The target is a Roadblock/LAMTOR2 domain-containing protein from Flavobacterium.

Target sequence: MIDLQTLVQETGAESGLSFNIDGILNESVNLEYDGNVAAMIGMILKMCLEMSEDVNNGDLKQVMIKNNDGIVVATKNEDDNCIALLSKDLSKMGLLLRKMDTIFSN

Starting minibinder sequence: ETVKELKKEVKKSKNKSTKAFKRFLKLAKKLGFEKESFGDLEMYQKYDPEENSTIQIAFNKKKKTLTVQVLKHKNGRSKVEFQIKLKKQ

This is the structural model for those sequences.
């Protein structure tokens, strides 16, 4: 199990949070409005789960929101425990996606 | 003060019941919390500057669960310090 602060530091993300998919925050690092962000990302993950099932794409692995000046990457484990990272550095997208693929591995 | 009132209501709410539900919603109203909705989640939040903590009362309409928790803030981090989950019967 990886520590959220270590994950934020290792990836160079601006901030991060851990929460359950129902939108209940567990922990955040360097993030304002963290309760609201957890609730919003939880809702987004649920919608993506429903869409993934409807199009037969299998289990949801991660969701990325890519904007001109920032990235949000979120993932969940099989128990609906979620982690999200927020970064203002688009050049780190590959690193974030690779790291987020592994954080819930045994 | 606000955290103290929350803890008092927790002691009264050992049983999962509609009465416990009403107490926590009444507490949110008394303390001036505003409701925000995020899909199935209705959330009431308020910052307590005396404790440097945020109180959250969150109701999931689909699962019929109420989560009451306190987030402690320190050095740019927020962590759940205290949590209770109740299921409406």
């Amino acid at each position: 199990m990886i520590d959220l602060q270590t994950l934020v530091q290792e990836t160079g993300a601006e901030s991060g949070l851990s929460f359950n998919i129902d939108g209940i925050l567990n922990e955040s690092v360097n993030l304002e409005y963290d309760g609201n962000v957890a609730a919003m990302i939880g809702m987004i993950l649920k919608m993506c789960l429903e869409m993934s099932e409807d199009v037969n794409n299998g289990d949801l692995k991660q969701v990325m929101i890519k904007n001109n000046d920032g990235i949000v990457v979120a993932t969940k484990n099989e128990d609906d425990n979620c982690i999200a990272l927020l970064s203002k550095d688009l050049s780190k997208m590959g690193l974030l996606l690779r790291k987020m693929d592994t954080i819930f591995s045994n | 003060e606000t955290v103290k009132e929350l803890k008092k209501e927790v002691k009264k709410s050992k049983n999962k019941s509609t009465k416990a539900f009403k107490r926590f919603l009444k507490l949110a109203k008394k303390l001036g919390f505003e409701k925000e909705s995020f899909g199935d989640l209705e959330m009431y939040q308020k910052y307590d500057p005396e404790e440097n903590s945020t109180i959250q009362i969150a109701f999931n309409k689909k699962k019929k669960t109420l989560t009451v928790q306190v987030l402690k803030h320190k050095n740019g981090r927020s962590k759940v310090e205290f949590q209770i989950k109740l299921k409406k019967q």

Every structure and effect described here came from comparing computed models of the complex, and none was measured.

Design 1 made G39Q and R77K in the starting binder, which was the parent, or best design so far. Loop residue G39 had grazed target M43, while R77, on strand 5, had hydrogen-bonded to and packed against target Q5 and formed a salt bridge with E27. Set against the parent, the variant had inferior predicted binding. Q39 packed on target M43, and K77 lay against target Q5 and V29 without arginine's polar contacts. Binder L41 also left target I24. These losses may have outweighed the added packing.

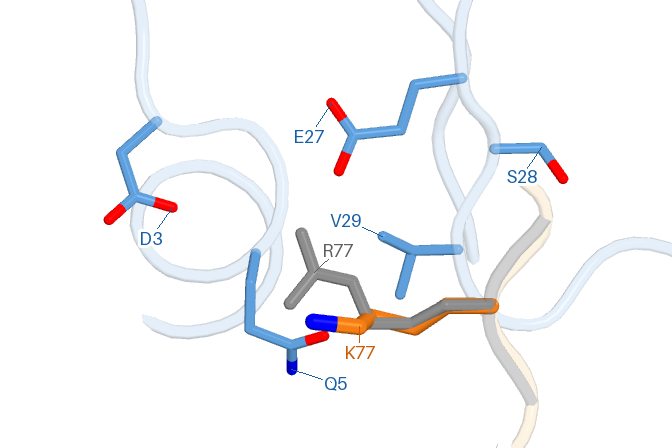
R77K near target Q5, E27 and V29, with the old side chain in gray, the new one in orange and target residues in blue. Dashes in these pictures mark polar contacts in a single prediction; the description keeps to bonds found in a majority of the models.

Design 2 combined G39E with K63Y. G39 had only brushed target M43, whereas K63, also in a loop, had packed on target D22 and formed a salt bridge with it. In the models, the variant seemed to bind less strongly than the parent. E39 added little, Y63 found no stable partner, and binder E36 lost its hydrogen bond to target N36. Removing the positive charge beside the target's aspartate was a likely cost.

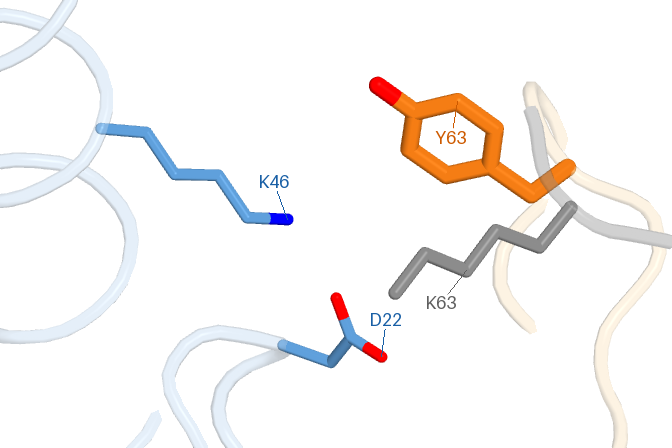
K63Y with target D22 and K46.

Design 3 introduced F38Y, R77V and Q83R. F38, on strand 1, had packed against target helix residues N36, A39 and M40. On strand 5, R77 had engaged target Q5 and E27, and Q83 had skimmed I24. For this variant, we'd expect stronger binding than the parent's, and it became the new parent. Y38 kept the aromatic packing and added a hydrogen bond to target N36, while R83 hydrogen-bonded to target N26 and the L25 backbone. V77 only packed on target Q5, so the old salt bridge was dispensable here. The new hydrogen bonds plausibly helped, though no mutation was tested alone.

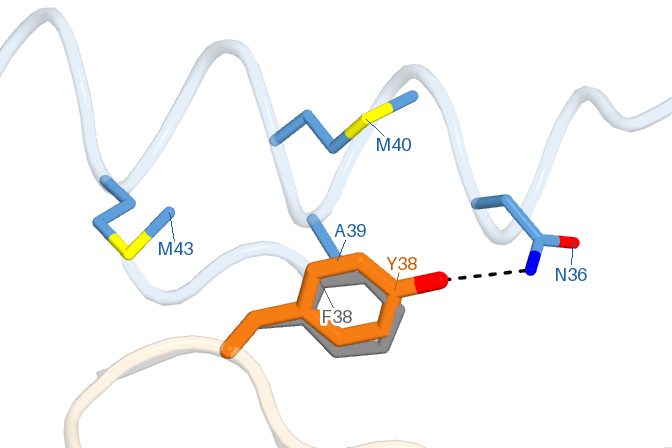
F38Y with target N36, A39, M40 and M43.

Design 4 carried S13T in a loop and S37E on strand 1, where neither serine had made lasting contact with the target. Its predicted binding proved indistinguishable from that of the parent, which was kept. The new side chains also stayed clear of the target, probably explaining the tolerance.

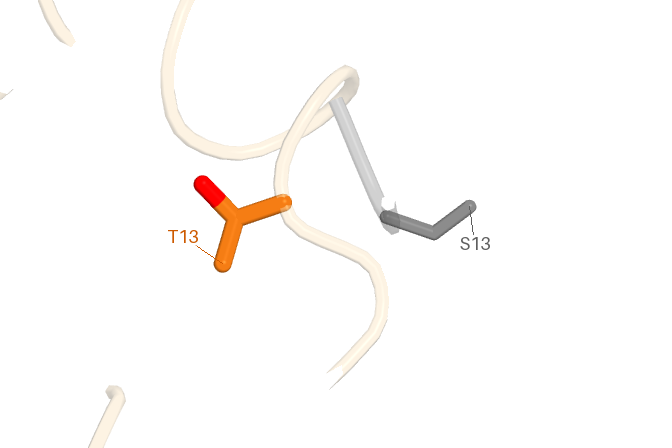
S13T, with no target residue near enough to draw.

Design 5 paired M43E with Q69L. Binder M43, on strand 2, had rested on target G35 and N36, and Q69, on strand 4, had hydrogen-bonded to the backbone of target L25. The variant was predicted to bind far less strongly than the parent. E43 retained only G35, and L69 merely brushed target I24 and L25. Hydrogen bonds from binder E36, R83 and the S78 side chain also disappeared. Leucine cannot replace glutamine's polar bond, and glutamate may have suited a packing position poorly.

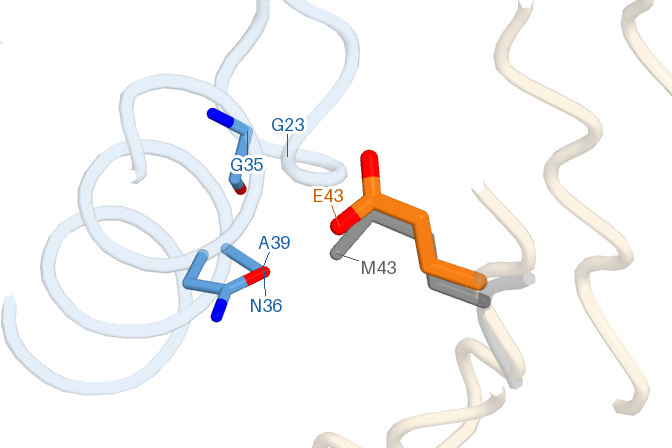
M43E with target G23, G35, N36 and A39.

Design 6 contained Y38Q, K63L and R83K. Y38 had gripped target N36, A39 and M40, K63 had paired with target D22, and R83 had bonded to target L25 and N26. We'd expect much weaker binding than the parent's. Q38 still hydrogen-bonded to N36 but no longer reached M40, L63 hardly met D22, and K83 made no persistent contact. Binder Q45 also lost its bond to target N36. Lysine preserved the charge at position 83, suggesting that the bonds there needed arginine's longer, branched tip.

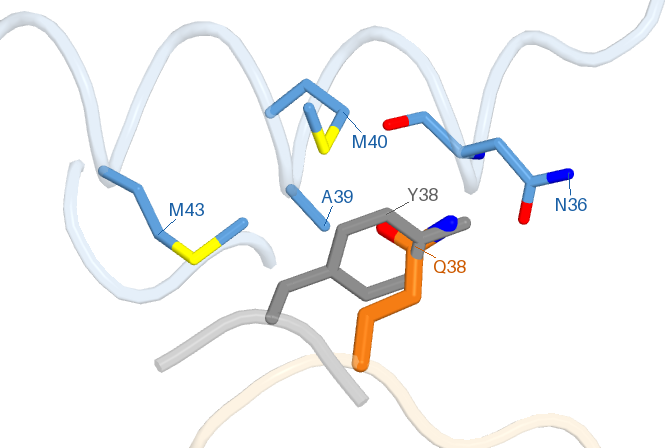
Y38Q with target N36, A39, M40 and M43.

Design 7 changed two leucines, with L41A and L71F. L41, on strand 2, had packed on target G23 and A39, and L71, on strand 4, on target L25. Compared with the parent, its modelled binding was inferior. F71 still met L25, but A41 only grazed target D22, and binder E36 lost its bond to target N36. Alanine was probably too short to fill the space leucine had occupied.

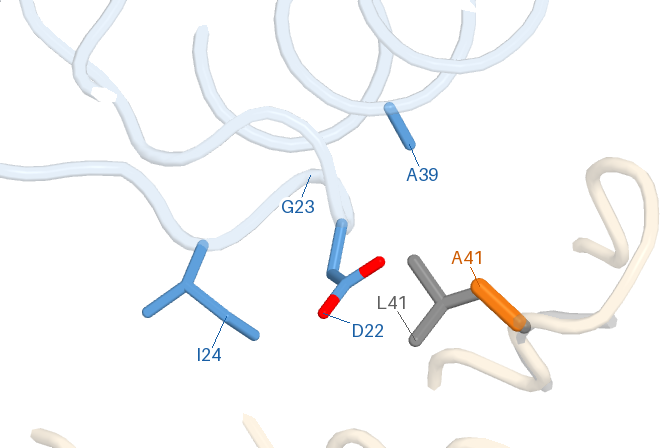
L41A with target D22, G23, I24 and A39.

Design 8 brought together S17D in a loop, E42D on strand 2 and K87F on strand 5, all at positions without regular target contact. It appeared from the predictions to bind about as strongly as the parent and was not carried forward. None of the replacements engaged the target, so their altered charge and size presumably mattered little.

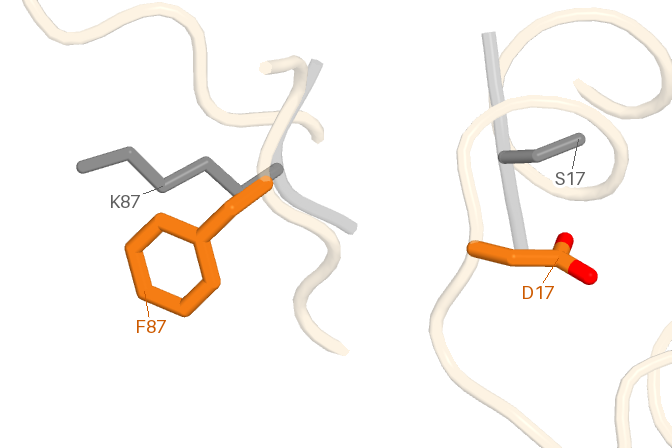
S17D and K87F, with no target residue within drawing range.

Design 9 made K22D and M43L. Binder K22, in helix 2, had no stable target contact, while binder M43 had packed on target G35 and N36. Expected binding was on par with the parent's, so the parent stayed. The new aspartate made no contact, and L43 packed on G35 alone. Leucine, being similarly hydrophobic, seemed an adequate substitute for methionine.

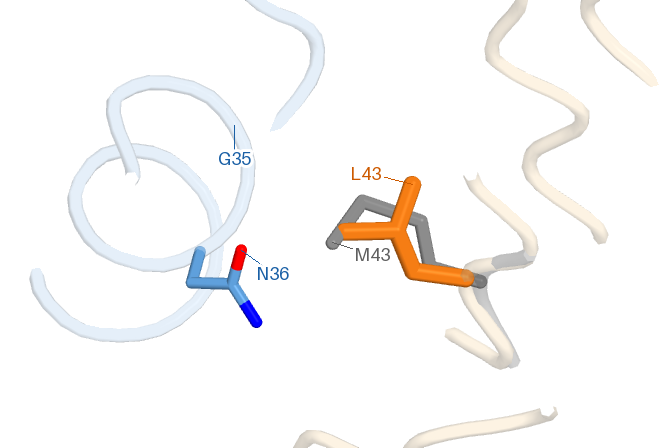
Binder M43L with target G35 and N36.

Design 10 combined T67N, G76R and V80N. T67, on strand 4, had packed on target I24. Loop residue G76 and strand 5 residue V80 had made backbone hydrogen bonds with target N30 and N26, respectively, and V80 had also packed on N26. Against the parent, predicted binding came out inferior. All these contacts survived, and R76 added packing on N30, although binder E36 lost its bond to target N36. The contacts offered no clear explanation.

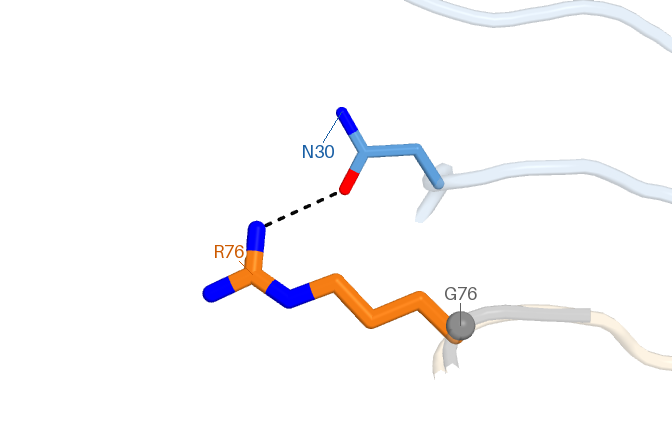
G76R with target N30.

Design 11 introduced Q45E and A58E. Q45, on strand 2, had hydrogen-bonded to target N36, and A58, on strand 3, had lightly touched target I24. The models suggested that it bound far less strongly than the parent. E45 lost hold of the target, and E58 only skimmed target D22, G23 and I24. Binder E36 and S78 lost their bonds to target N36 and D34. Glutamate lacks glutamine's hydrogen-bond donor, and extra negative charge may have been unwelcome at these spots on an acidic surface.

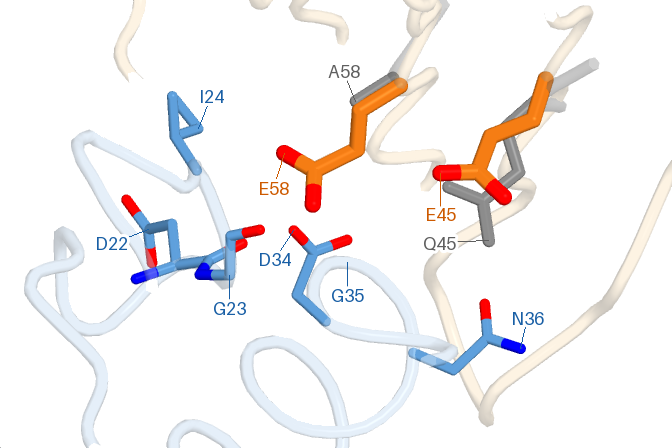
Q45E and A58E with target D22, G23, I24, D34, G35 and N36.

Design 12 carried Q69V, K79P and V80I. Q69 had bonded to the target L25 backbone, K79 had packed on target E27, and V80 had paired with target N26. We'd expect far weaker binding than the parent's. The variant could not be placed reliably on the target, so its contacts were unknown. Proline lacks a backbone NH and may have distorted strand 5, while valine could not supply glutamine's hydrogen bond.

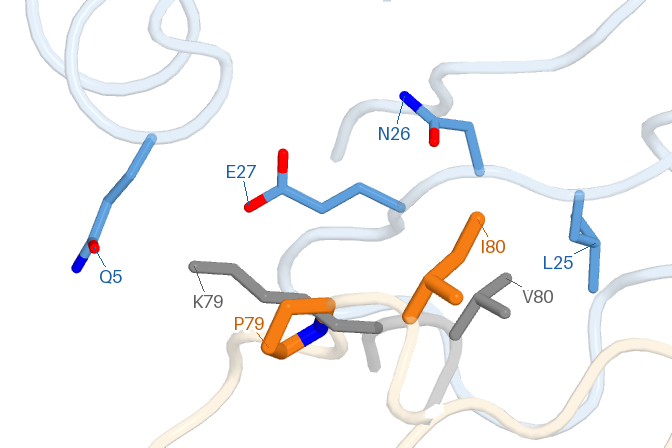
V80I and K79P with target Q5, L25, N26 and E27.

Design 13 contained E36L, L41F and M43F. E36, on strand 1, had hydrogen-bonded to target N36, L41 had packed on target G23 and A39, and binder M43 on target G35 and N36. Measured against no other standard than the parent, its predicted binding was far inferior. L36 packed on N36 without bonding, F41 spread onto target D22 and I24, and F43 kept only G35. Binder Y38 lost both its bond and its packing with N36. The added rings may have crowded the target helix despite the wider contact.

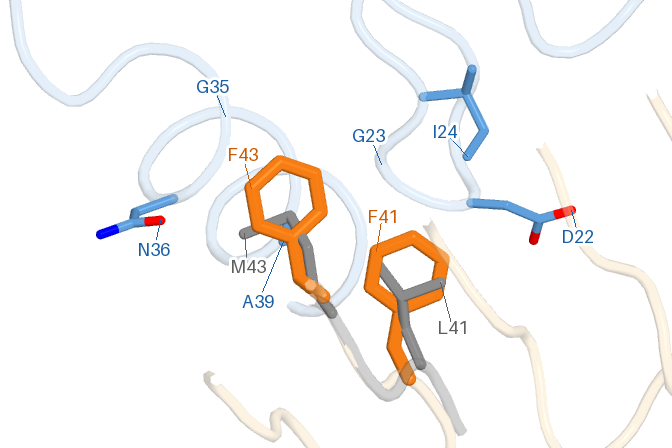
L41F and M43F with target D22, G23, I24, G35, N36 and A39.

Design 14 paired N60G with Q69R. N60, on strand 3, had grazed target D22 and K46, and Q69 had bonded to the target L25 backbone. The variant seemed, by prediction, to bind much less strongly than the parent. No dependable arrangement of the complex emerged. Arginine can donate hydrogen bonds but may have been too long for this site, and glycine could have loosened strand 3.

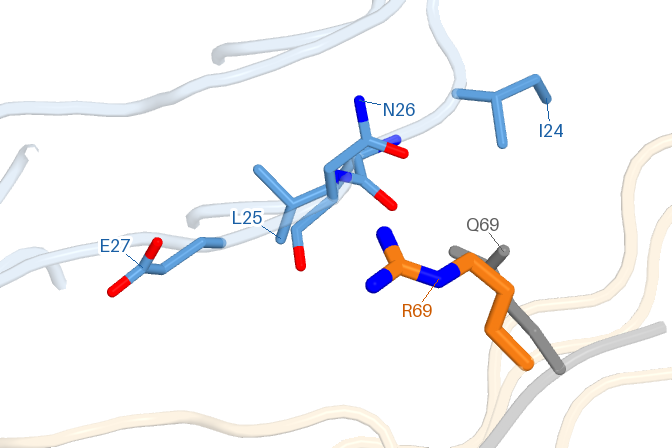
Q69R, with the variant laid onto the parent's pose, beside target I24, L25, N26 and E27.

Design 15 made K7I, M43L and Q56E. K7, in helix 1, had no consistent target contact, binder M43 had packed on target G35 and N36, and Q56, on strand 3, had brushed target L25 and G35. Its expected binding was stronger than the parent's, and all three mutations were carried forward. I7 stayed off the interface, L43 preserved the packing, and E56 sat near the like charge of target D34. Binder E36 lost its bond to target N36. These contacts did not explain the gain, and M43L had brought no evident benefit in design 9.

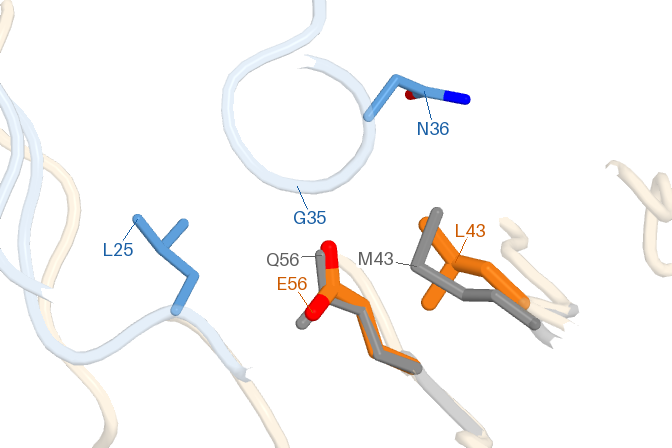
M43L and Q56E with target L25, G35 and N36.

Design 16 combined E1M with E36D. E1, at the binder's N-terminus, had made no lasting contact, and E36 now only grazed target N36. Set beside the parent, the variant showed superior predicted binding and replaced it. M1 remained away from the target, while D36 restored the hydrogen bond to N36. The shorter side chain probably positioned its carboxylate better, although a contribution from E1M could not be excluded.

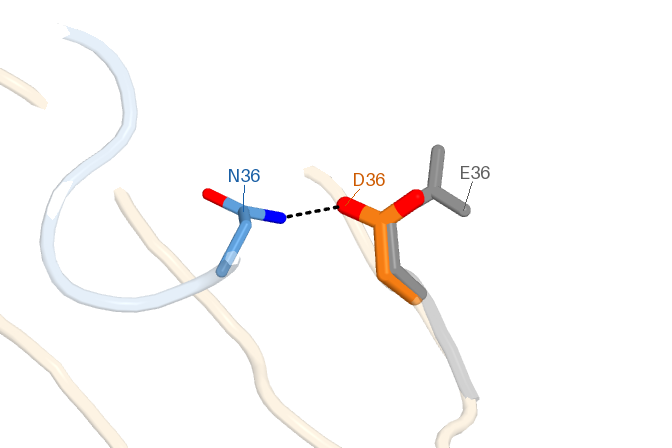
E36D with target N36.

Design 17 introduced D36W, L71M and R83L. D36 had bonded to target N36, L71 had packed on target L25, and R83 had bonded to target L25 and N26. The modelled variant appeared to bind less strongly than the parent. M71 kept the packing, but W36 scarcely reached N36, L83 lost contact, and binder L43 came away from target G35 and N36. Replacing polar partners with hydrophobic side chains was the likely cost.

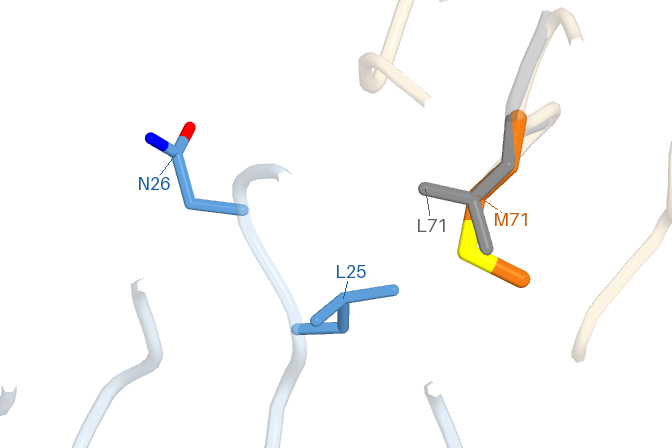
L71M with target L25 and N26.

Design 18 carried E56Y and K63H. E56 had lain near target D34, and K63 had formed the salt bridge with target D22. We'd expect weaker binding than the parent's. Y56 hydrogen-bonded to the target G23 backbone and packed on I24 and G35, but H63 only brushed D22. Binder L41 left target I24, and S78 lost its bond to target D34. Histidine, shorter than lysine and mostly neutral, may have given up more than tyrosine added.

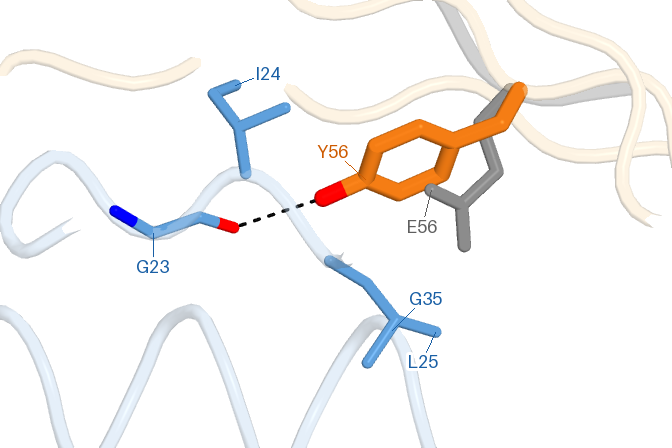
E56Y with target G23, I24, L25 and G35.

Design 19 paired N60G with L71A. N60 had lightly touched target D22 and K46, and L71 had packed on target L25. In comparison with the parent, predicted binding was inferior. Neither smaller residue held the target, and binder L41 lost target I24. Lost hydrophobic packing was a plausible cause. The milder decline than in design 14, which shared N60G, hinted that Q69R had done much of the damage there.

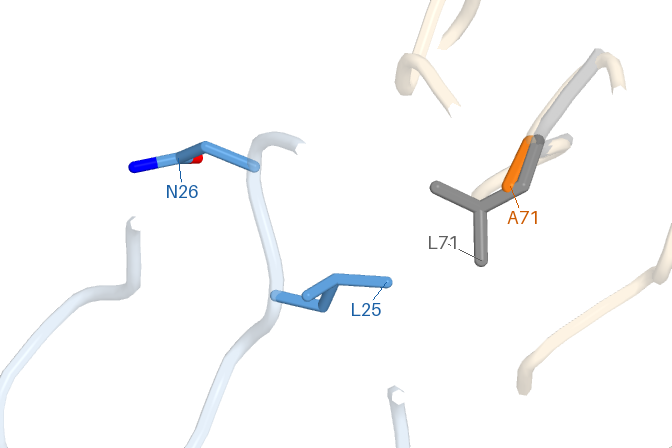
L71A with target L25 and N26.

Design 16 was the best overall, with a confidently modelled interface and far stronger predicted binding than the starting binder. It carried E1M, K7I, E36D, F38Y, M43L, Q56E, R77V and Q83R.

Final sequence: MTVKELIKEVKKSKNKSTKAFKRFLKLAKKLGFEKDSYGDLELYQKYDPEENSTIEIAFNKKKKTLTVQVLKHKNGVSKVEFRIKLKKQ

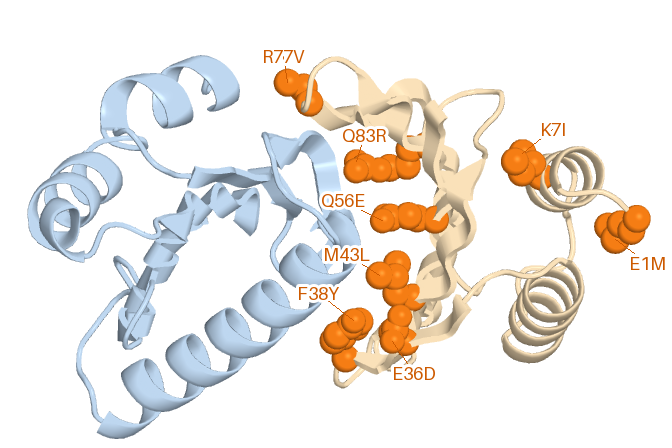
The final complex, with the target in pale blue, the binder in pale orange and side chains that differ from the start as orange spheres.

The predictions favored a binder that paired with the target's strand while covering the neighboring helix. Binder G76, S78 and V80 supplied backbone bonds to target N30, S28 and N26. Alongside them, the models preferred glutamine at binder position 69 for the target L25 backbone, arginine at 83 for L25 and N26, and leucine at 71 for packing on L25. At the helix, they favored hydrogen-bonding partners for target N36, namely aspartate at binder position 36, tyrosine at 38 and glutamine at 45, with the tyrosine ring also covering target A39 and M40. Medium-sized hydrophobic side chains suited binder positions 41 and 43, and lysine at 63 complemented target D22.

Since mutations always came in groups, these preferences remained inferences. The predictions argued against proline in the pairing strand, alanine at binder position 41 or 71, bulky rings at 41 and 43, and glutamate at 43, 45 or 58. They also disfavored replacing Q69 or K63, or trading the hydrogen bonds at 36 and 83 for hydrophobic bulk.